# Swapping antibody side chains against a phage head-tail joining protein

Our target was a phage head-tail joining protein from Sphingomonadaceae, possibly a single domain of it: MRIESGKLDRRVELLAPMMKQNDIGEVLEQWCAVANFWAQRLELRTVDVARTSGTDDVARGRYLIRYRDDLSTNLRVAIDGTLYAITGIDEPDRRTMMIISVEGL

Our starting antibody Fv, with heavy (HC) and light (LC) chains each numbered sequentially, was: VH: EVQLVQSGGGLVQPGRSLRLSCTASGFNFDLAQMSWVRQAPGKGLEWVGFIKAEIFNYTTEYAASVKGRFTISRDDSKSIAYLQMNSLKTEDTAVYYCTRLKIKSSYWGQGTLVTVSS VL: DVVMTQSPLSLPVTPGEPASISCRSSQSFVDDDGNDLLDWYLQKPGQSPQLLIYLASNRASGVPDRFSGSGSGTDFTLKISRVEAEDVGVYYCMQYDDSGIDTFGPGTKVDIK

Co-folded model of the target and the binder:
């Protein structure tokens, strides 16, 4: 499946942890936006429904994006004002697209 | 940790059938393209075919040497890929690997020996 | 049909010396970003193949920097700057197309002489 540009309608902010020092010398972890990109929300089927029946009730989603080399599961995303952990990064065809799986925080 | 654990090989006579299984863990199997690669004794690697994820309608392709005789399928609820081998020939004798090939990484099962001999 | 060749098919090496393996394809496959869709695999004795180089020139994770890939179009080279005993095995180039069909080269057996 190729990405149709008009279907990439969700704006995603990619967040990375940065260590910043506050005014009293403490080093704190802060999540900072490092990139943004467009995504298509996927309606993935039977396996997603089966997996949610035995776990905590958290928001889950899968998003189709163009390939990018800066993703990892220790990063987070913000989508429509909601913060998510990246729980999976998948390549459905080794070409120009990727799928990210996310869970709400 | 990604694991591909294979089963189902053995010795069969020409013209018979076998089904190989590949059980996957450690990744989102339902989003993965899965492939089969074989290696005849003392020979090189030969691509056998692939099956794509549901978002690509489980599309399959096969090498000319096996097309019409082999069928690749999958059960996403169990995270298993299958290779159904029909009308086996002595030329099909090989170690069969299931694979998950990504742009920057690859994962291979341990290999399953299939021997086709009278 | 894609035809792949490798040269040499057998490569006896002395530990500590460099090695070079050539791969040629009958067709060029390049992605939208200009990357050649050619990988190198090593199959050590008794093991499943492992990825060494992806997209012609990039080392896979955990691959020592003595391995390097180069080339473009239809001509590619794998180099080992200083061969070690653990590098023994069969090296395959592999090219894939935009449909996902894989074509392996015939393999180059690297062995200690």
């Amino acid at each position: 499946m190729r990405i149709e540009s008009g279907k990439l309608d969700r704006r995603v902010e990619l967040l990375a942890p940065m260590m910043k020092q506050n005014d009293i010398g403490e080093v704190l972890e802060q999540w900072c936006a490092v990139a943004n990109f467009w995504a298509q929300r996927l309606e993935l089927r039977t396996v997603d429904v089966a997996r949610t029946s035995g776990t905590d009730d958290v928001a889950r989603g899968r998003y189709l994006i163009r390939y990018r080399d800066d993703l990892s599961t220790n990063l987070r995303v913000a989508i429509d004002g909601t913060l998510y952990a990246i729980t999976g990064i998948d390549e459905p065809d080794r070409r120009t697209m990727m799928i990210i799986s996310v869970e709400g925080l | 940790e990604v694991q591909l654990v294979q089963s189902g090989g053995g010795l069969v006579q020409p013209g018979r059938s076998l089904r190989l299984s590949c059980t996957a863990s450690g990744f989102n199997f339902d989003l993965a393209q899965m492939s089969w690669v074989r290696q005849a004794p003392g020979k090189g690697l030969e691509w056998v075919g692939f099956i794509k994820a549901e978002i690509f309608n489980y599309t399959t392709e096969y090498a000319a040497s096996v097309k019409g005789r082999f069928t690749i399928s999958r059960d996403d609820s169990k995270s298993i890929a299958y290779l159904q081998m029909n009308s086996l020939k002595t030329e099909d004798t090989a170690v069969y690997y299931c694979t998950r090939l990504k742009i920057k990484s690859s994962y291979w099962g341990q290999g399953t020996l299939v021997t086709v001999s009278s | 049909d894609v035809v792949m060749t490798q040269s040499p098919l057998s490569l006896p090496v002395t530990p500590g010396e460099p090695a070079s393996i050539s791969c040629r394809s009958s067709q060029s496959f390049v992605d939208d970003d200009g990357n050649d869709l050619l990988d190198w695999y090593l199959q050590k004795p008794g093991q499943s193949p492992q990825l060494l180089i992806y997209l012609a020139s990039n080392r896979a994770s955990g691959v020592p920097d003595r391995f390097s890939g180069s080339g473009s179009g239809t001509d590619f080279t794998l180099k080992i700057s200083r061969v070690e005993a653990e590098d023994v095995g069969v090296y395959y180039c592999m090219q894939y197309d935009d449909s996902g069909i894989d074509t392996f080269g015939p393999g180059t057996k690297v062995d200690i002489k």

Every structure and binding effect here was computed, and none was measured.

## HC L to I at position 31, LC D to R at position 102

Once HC I31 and LC R102 were in, predicted affinity was far lower than for the parent, our starting design. HC L31 had rested against target R62, D90 and I99, while LC D102 had formed a salt bridge with target R94. Now no reliable pose emerged. Facing arginine with arginine could explain that, though isoleucine's branching may also have fitted poorly.

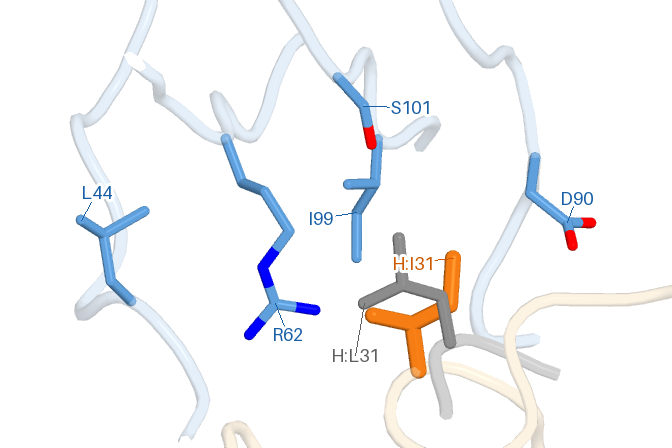
The HC L to I swap at position 31 near target R62, D90 and I99, with the old side chain gray, the new orange and the target blue. Only one of the repeated predictions is pictured each time, with dashes for its possible hydrogen bonds; the text counts only contacts that most of the models share.

## HC I to Y at position 55, LC Y to D at position 96

Here predicted binding stayed about level, and we kept the parent. HC Y55 lay against target L42 and I99, where isoleucine had touched P92. LC D96 traded aromatic packing on target R94 for salt bridges with R94 and R95. Backbone hydrogen bonds came and went elsewhere, so gains and losses perhaps cancelled.

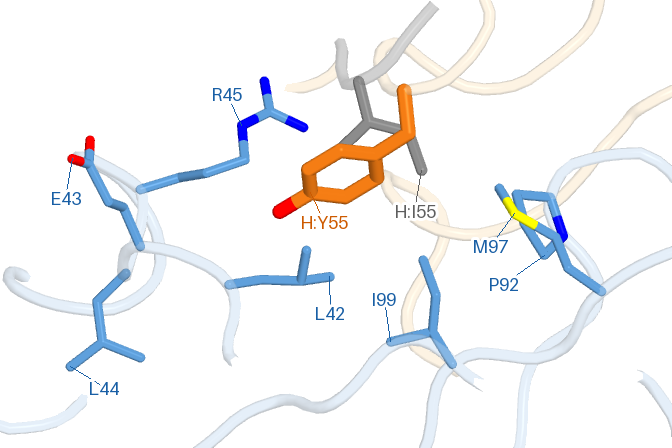
HC I to Y at position 55, near target L42, P92 and I99.

## HC L to D at position 101, HC I to R at position 103

Swapping in HC D101 and R103 gave a stronger predicted binder, our new parent. Like the leucine, D101 packed against target R94, but it added a salt bridge. R103 kept the contact with target Y67 and the backbone hydrogen bond to E91, gave up packing on E91 and R94, and bonded to R95's backbone. Polar side chains seemed to suit this charged loop, though we couldn't credit either alone.

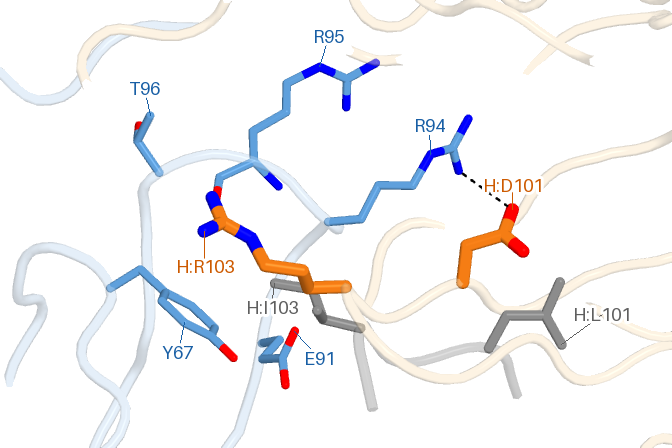
HC L to D at position 101 and I to R at position 103, beside target Y67, E91, R94 and R95.

## HC Q to K at position 33, LC D to W at position 102

For this design, the prediction was a loss relative to the parent. HC K33 formed a salt bridge with target D93 but lacked glutamine's backbone bond to P92. LC W102 found no lasting partner, giving up aspartate's bridge to target R94, and HC K104 lost its bridge to target D69. The new charge pairing apparently couldn't cover those costs.

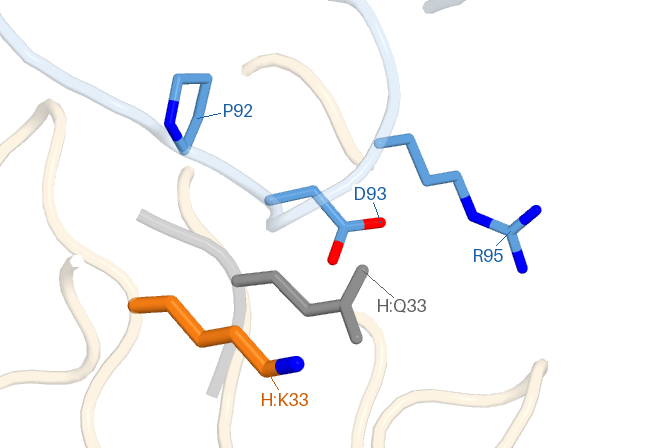
HC Q to K at position 33, near target P92, D93 and R95.

## HC R to S at position 103, LC Y to Q at position 96

With HC S103 and LC Q96 in place, predicted affinity fell sharply, leaving no trustworthy pose. Serine was probably too short to span target Y67 and R95 as arginine had. We had also removed the tyrosine ring lying against target R94 and R95, so the blame could be shared.

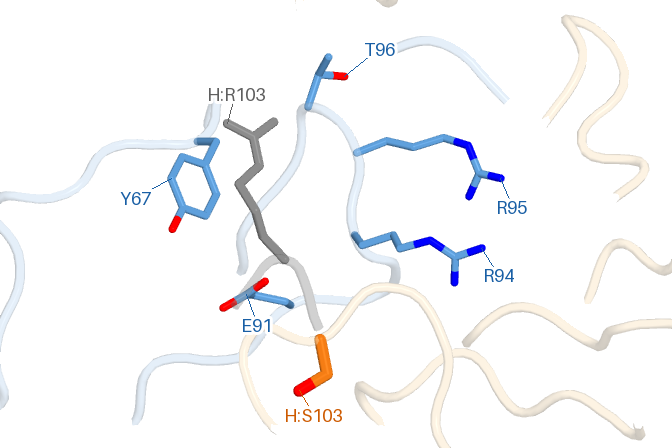
HC R to S at position 103, overlaid on the parent's pose near target Y67, E91 and R95.

## LC D to S at position 97, LC S to G at position 99

These swaps left predicted binding essentially flat, and the parent stayed. LC D97 had made a backbone hydrogen bond to target R95, which LC S99 only grazed. Neither replacement held a contact, suggesting that this edge of the interface contributed little.

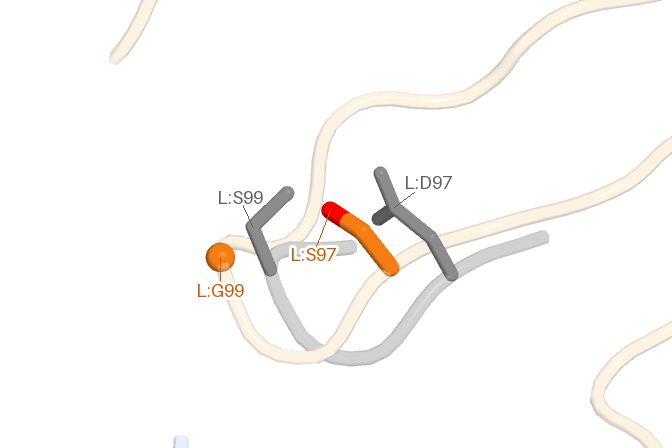
LC D to S at position 97 and S to G at position 99, with no target residue near enough to draw.

## HC D to Q at position 101, HC K to T at position 102

Putting in HC Q101 and T102 gave a design predicted to bind much like the parent, which we kept. Q101 still leaned on target R94, without the salt bridge, and T102 took over lysine's packing on target E91. So contact seemed to matter more than charge at these positions.

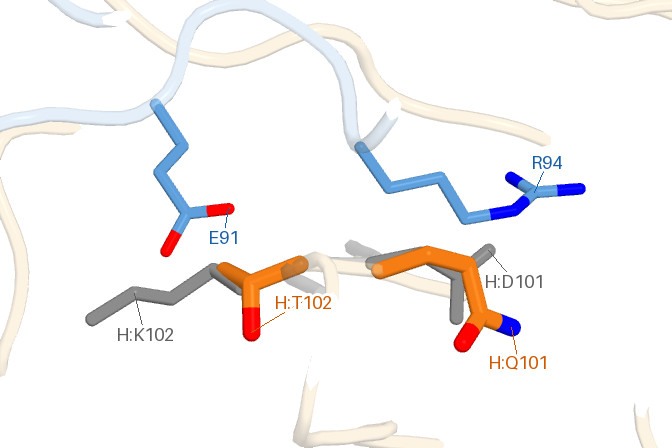
HC D to Q at position 101 and K to T at position 102, beside target E91 and R94.

## HC N to S at position 28, HC R to F at position 100

The computed result here was a large loss, with no dependable pose. HC N28 had packed against and hydrogen-bonded to target D90, and HC R100 had bonded to target E91's backbone. Serine may have fallen short, and a phenylalanine side chain cannot donate that hydrogen bond.

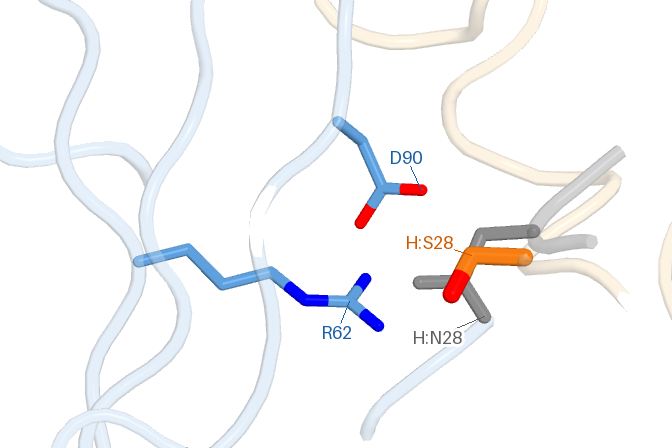
HC N to S at position 28, near target R62 and D90.

## HC R to E at position 103, LC D to E at position 97

Once both glutamates were in, predicted affinity was far lower and the pose uncertain. LC D97 and its bond to target R95 had looked dispensable earlier, so HC E103 was the likelier cause. It could not donate arginine's hydrogen bond to the R95 backbone, and it brought negative charge near target E91.

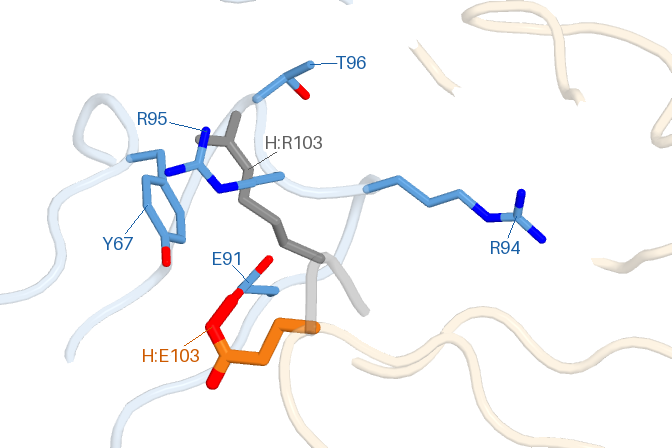
HC R to E at position 103, near target Y67, E91 and R95.

## HC D to S at position 101, HC K to Y at position 104

This pair sent predicted binding down. HC S101 replaced the salt bridge to target R94 with hydrogen bonds and kept the packing. HC Y104 settled against target Y67, abandoning lysine's bridge to D69, and HC F56 slipped off target M97. Since position 101 had already done without its charge, losing K104 was the more plausible cost.

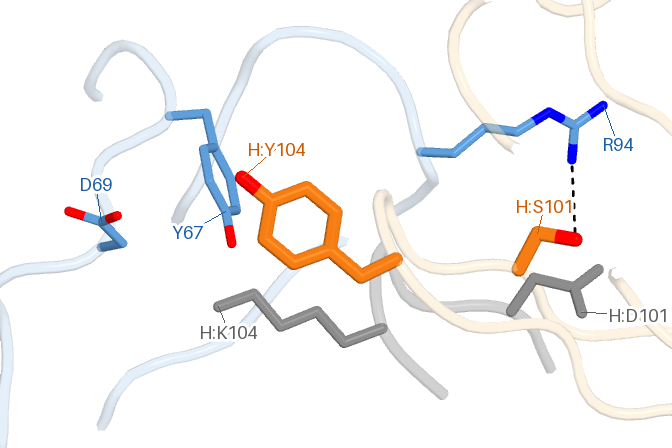
HC D to S at position 101 and K to Y at position 104, near target Y67, D69 and R94.

## HC A to W at position 32, HC K to R at position 102

Swapping in HC W32 and R102 made a much weaker predicted binder that couldn't be placed with confidence. HC A32 had just brushed target P92, and tryptophan may have found no room there. Arginine kept the charge with which HC K102 had lain against target E91, although its larger tip could also have interfered.

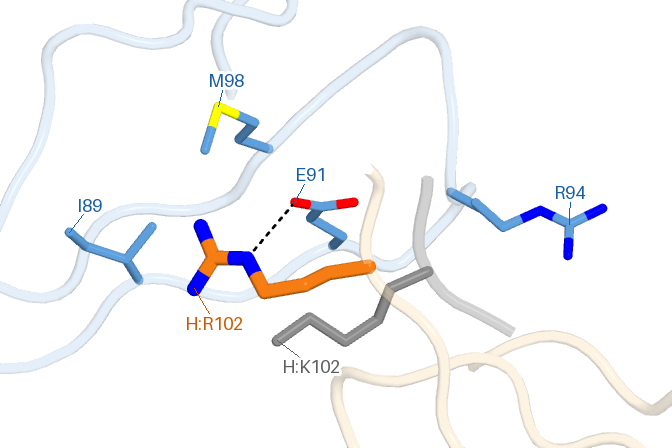
HC K to R at position 102, near target I89, E91 and R94.

## HC R to G at position 103, LC G to T at position 100

When we examined this design, the prediction was a steep loss, with no settled pose. HC G103 had no side chain to reach target Y67 or R95. LC G100 had only skimmed target R95, but threonine might have strained its loop, so we couldn't separate the effects.

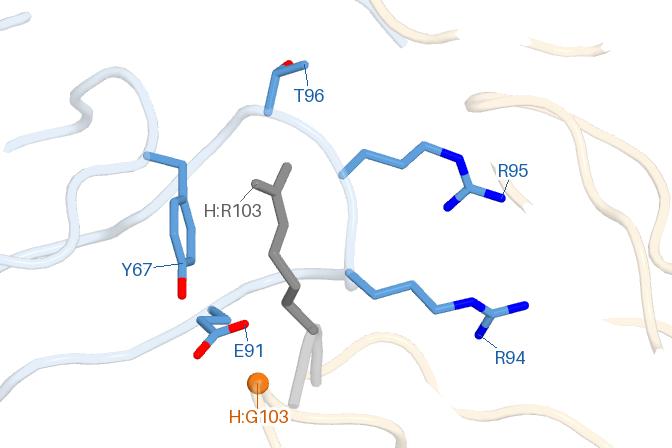
HC R to G at position 103, overlaid on the parent's pose near target Y67, E91 and R95.

## HC A to K at position 32, LC D to F at position 102

With HC K32 and LC F102, expected affinity dropped a long way, and no convincing pose remained. Once more, a large side chain replaced the alanine beside target P92, while the aspartate paired with target R94 disappeared. Crowding, the missing charge or both could have been responsible.

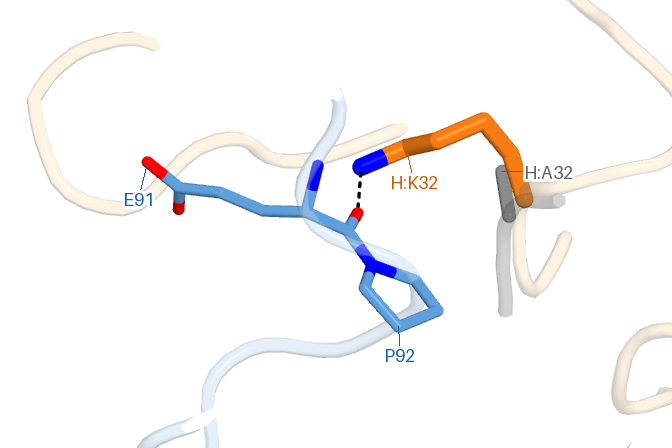
HC A to K at position 32, near target E91 and P92.

## HC T to N at position 59, HC R to P at position 100

These swaps took predicted binding far below the parent's and left the pose unresolved. HC T59 had no persistent target contact, which pointed toward HC P100. Proline removed arginine's hydrogen bond to target E91's backbone and may have reshaped the HC's third binding loop.

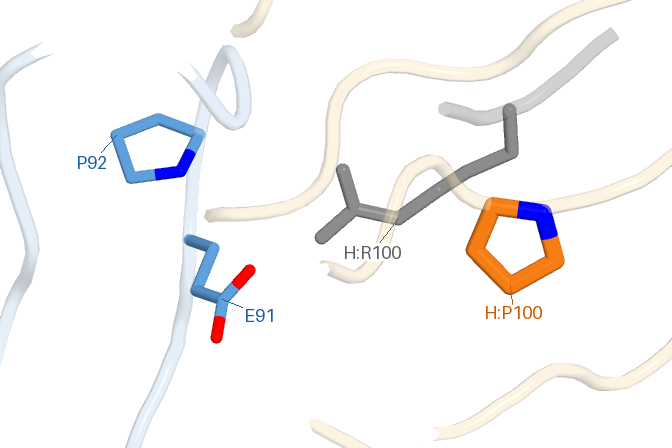
HC R to P at position 100, beside target E91 and P92.

## HC L to D at position 31, HC R to Y at position 100

Bringing in HC D31 and Y100 gave a weaker predicted binder in a shifted pose. D31 kept leucine's packing on target D90 and I99 and formed salt bridges with R45 and R62, but sat close to D90's like charge. Meanwhile HC D30 lost its own bridge to target R62, and Y100 held no contact. The new bridges apparently didn't offset the repulsion and lost bonds.

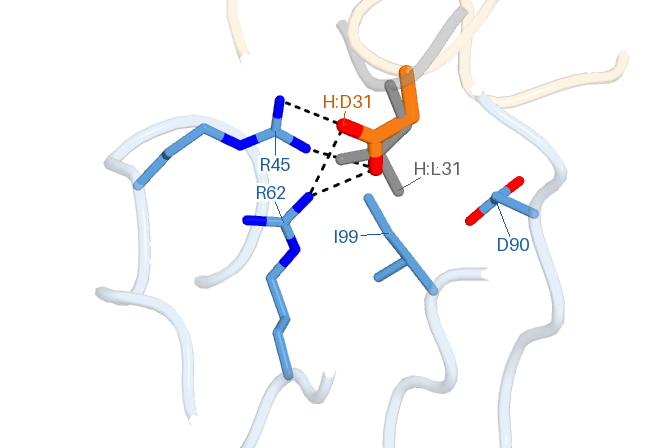
HC L to D at position 31, among target R45, R62, D90 and I99.

## HC Q to E at position 33, HC K to R at position 52

For this pair, the prediction was a gain, and it became the parent. HC E33 kept glutamine's backbone bond to target P92 and its packing on D93, despite the like charge. HC R52 rested on target M1, which lysine had hardly reached. HC R100 also gained a bond to target P92's backbone, and LC D39 a salt bridge to target R94. The benefit may therefore have been partly indirect, and neither swap was tested alone.

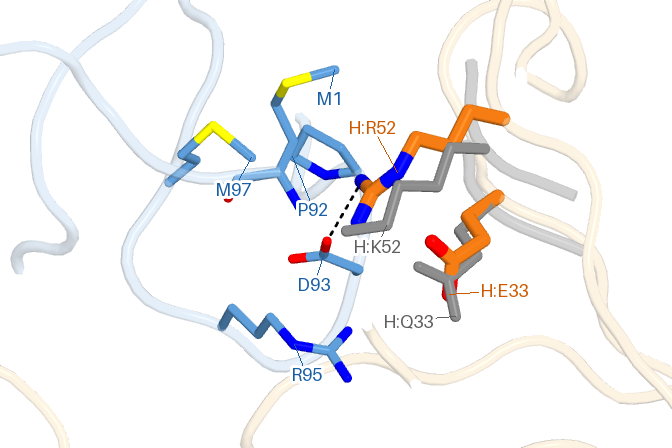
HC Q to E at position 33 and K to R at position 52, near target M1, P92 and D93.

## HC R to L at position 52, HC R to T at position 100

Once HC L52 and T100 were in, predicted affinity was far below the new parent's. Neither kept a contact, so the packing on target M1 and the bonds to the E91 and P92 backbone vanished. Salt bridges to target D69 and R94, from HC K104 and LC D39, went too. The shorter side chains probably couldn't reach their partners.

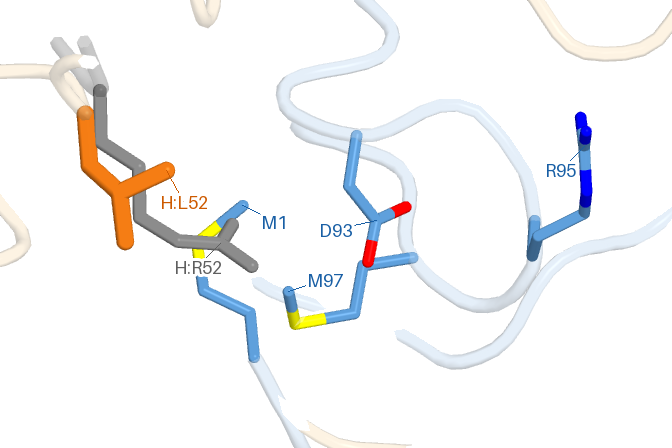
HC R to L at position 52, near target M1, D93 and M97.

## What the predictions favored

Our best design carried four HC swaps: Q to E at position 33, K to R at position 52, L to D at position 101 and I to R at position 103. It was predicted to bind far better than the start, with moderate confidence in the interface.

Its sequence was: VH: EVQLVQSGGGLVQPGRSLRLSCTASGFNFDLAEMSWVRQAPGKGLEWVGFIRAEIFNYTTEYAASVKGRFTISRDDSKSIAYLQMNSLKTEDTAVYYCTRDKRKSSYWGQGTLVTVSS VL: DVVMTQSPLSLPVTPGEPASISCRSSQSFVDDDGNDLLDWYLQKPGQSPQLLIYLASNRASGVPDRFSGSGSGTDFTLKISRVEAEDVGVYYCMQYDDSGIDTFGPGTKVDIK

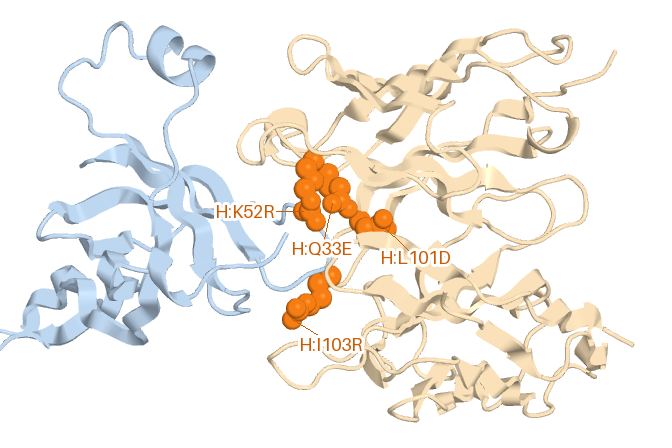
The final complex, with the target pale blue, the binder pale orange and the swapped side chains as orange spheres.

So what did this target want? Because swaps came in pairs, the lessons were inferences. Above all, the predictions favored gripping the target's loop from E91 to R95, with long hydrogen-bond donors, the arginines at HC 100 and 103, reaching its backbone. They favored acidic partners for target R94, notably LC D102, although HC 101 also tolerated glutamine. Around that loop, they favored HC K104 opposite target D69, HC N28 at target D90, and HC E33 together with R52 near target P92 and M1. Nonpolar packing came from HC L31 and I55 on target I99, and HC F56 on target M1, P92 and M97.

The predictions argued against replacing HC R100, putting tiny or acidic residues at HC 103, enlarging HC A32, or making LC 102 basic or aromatic. Extra salt bridges brought no predicted gain when hydrogen bonds to the target loop's backbone were lost along the way.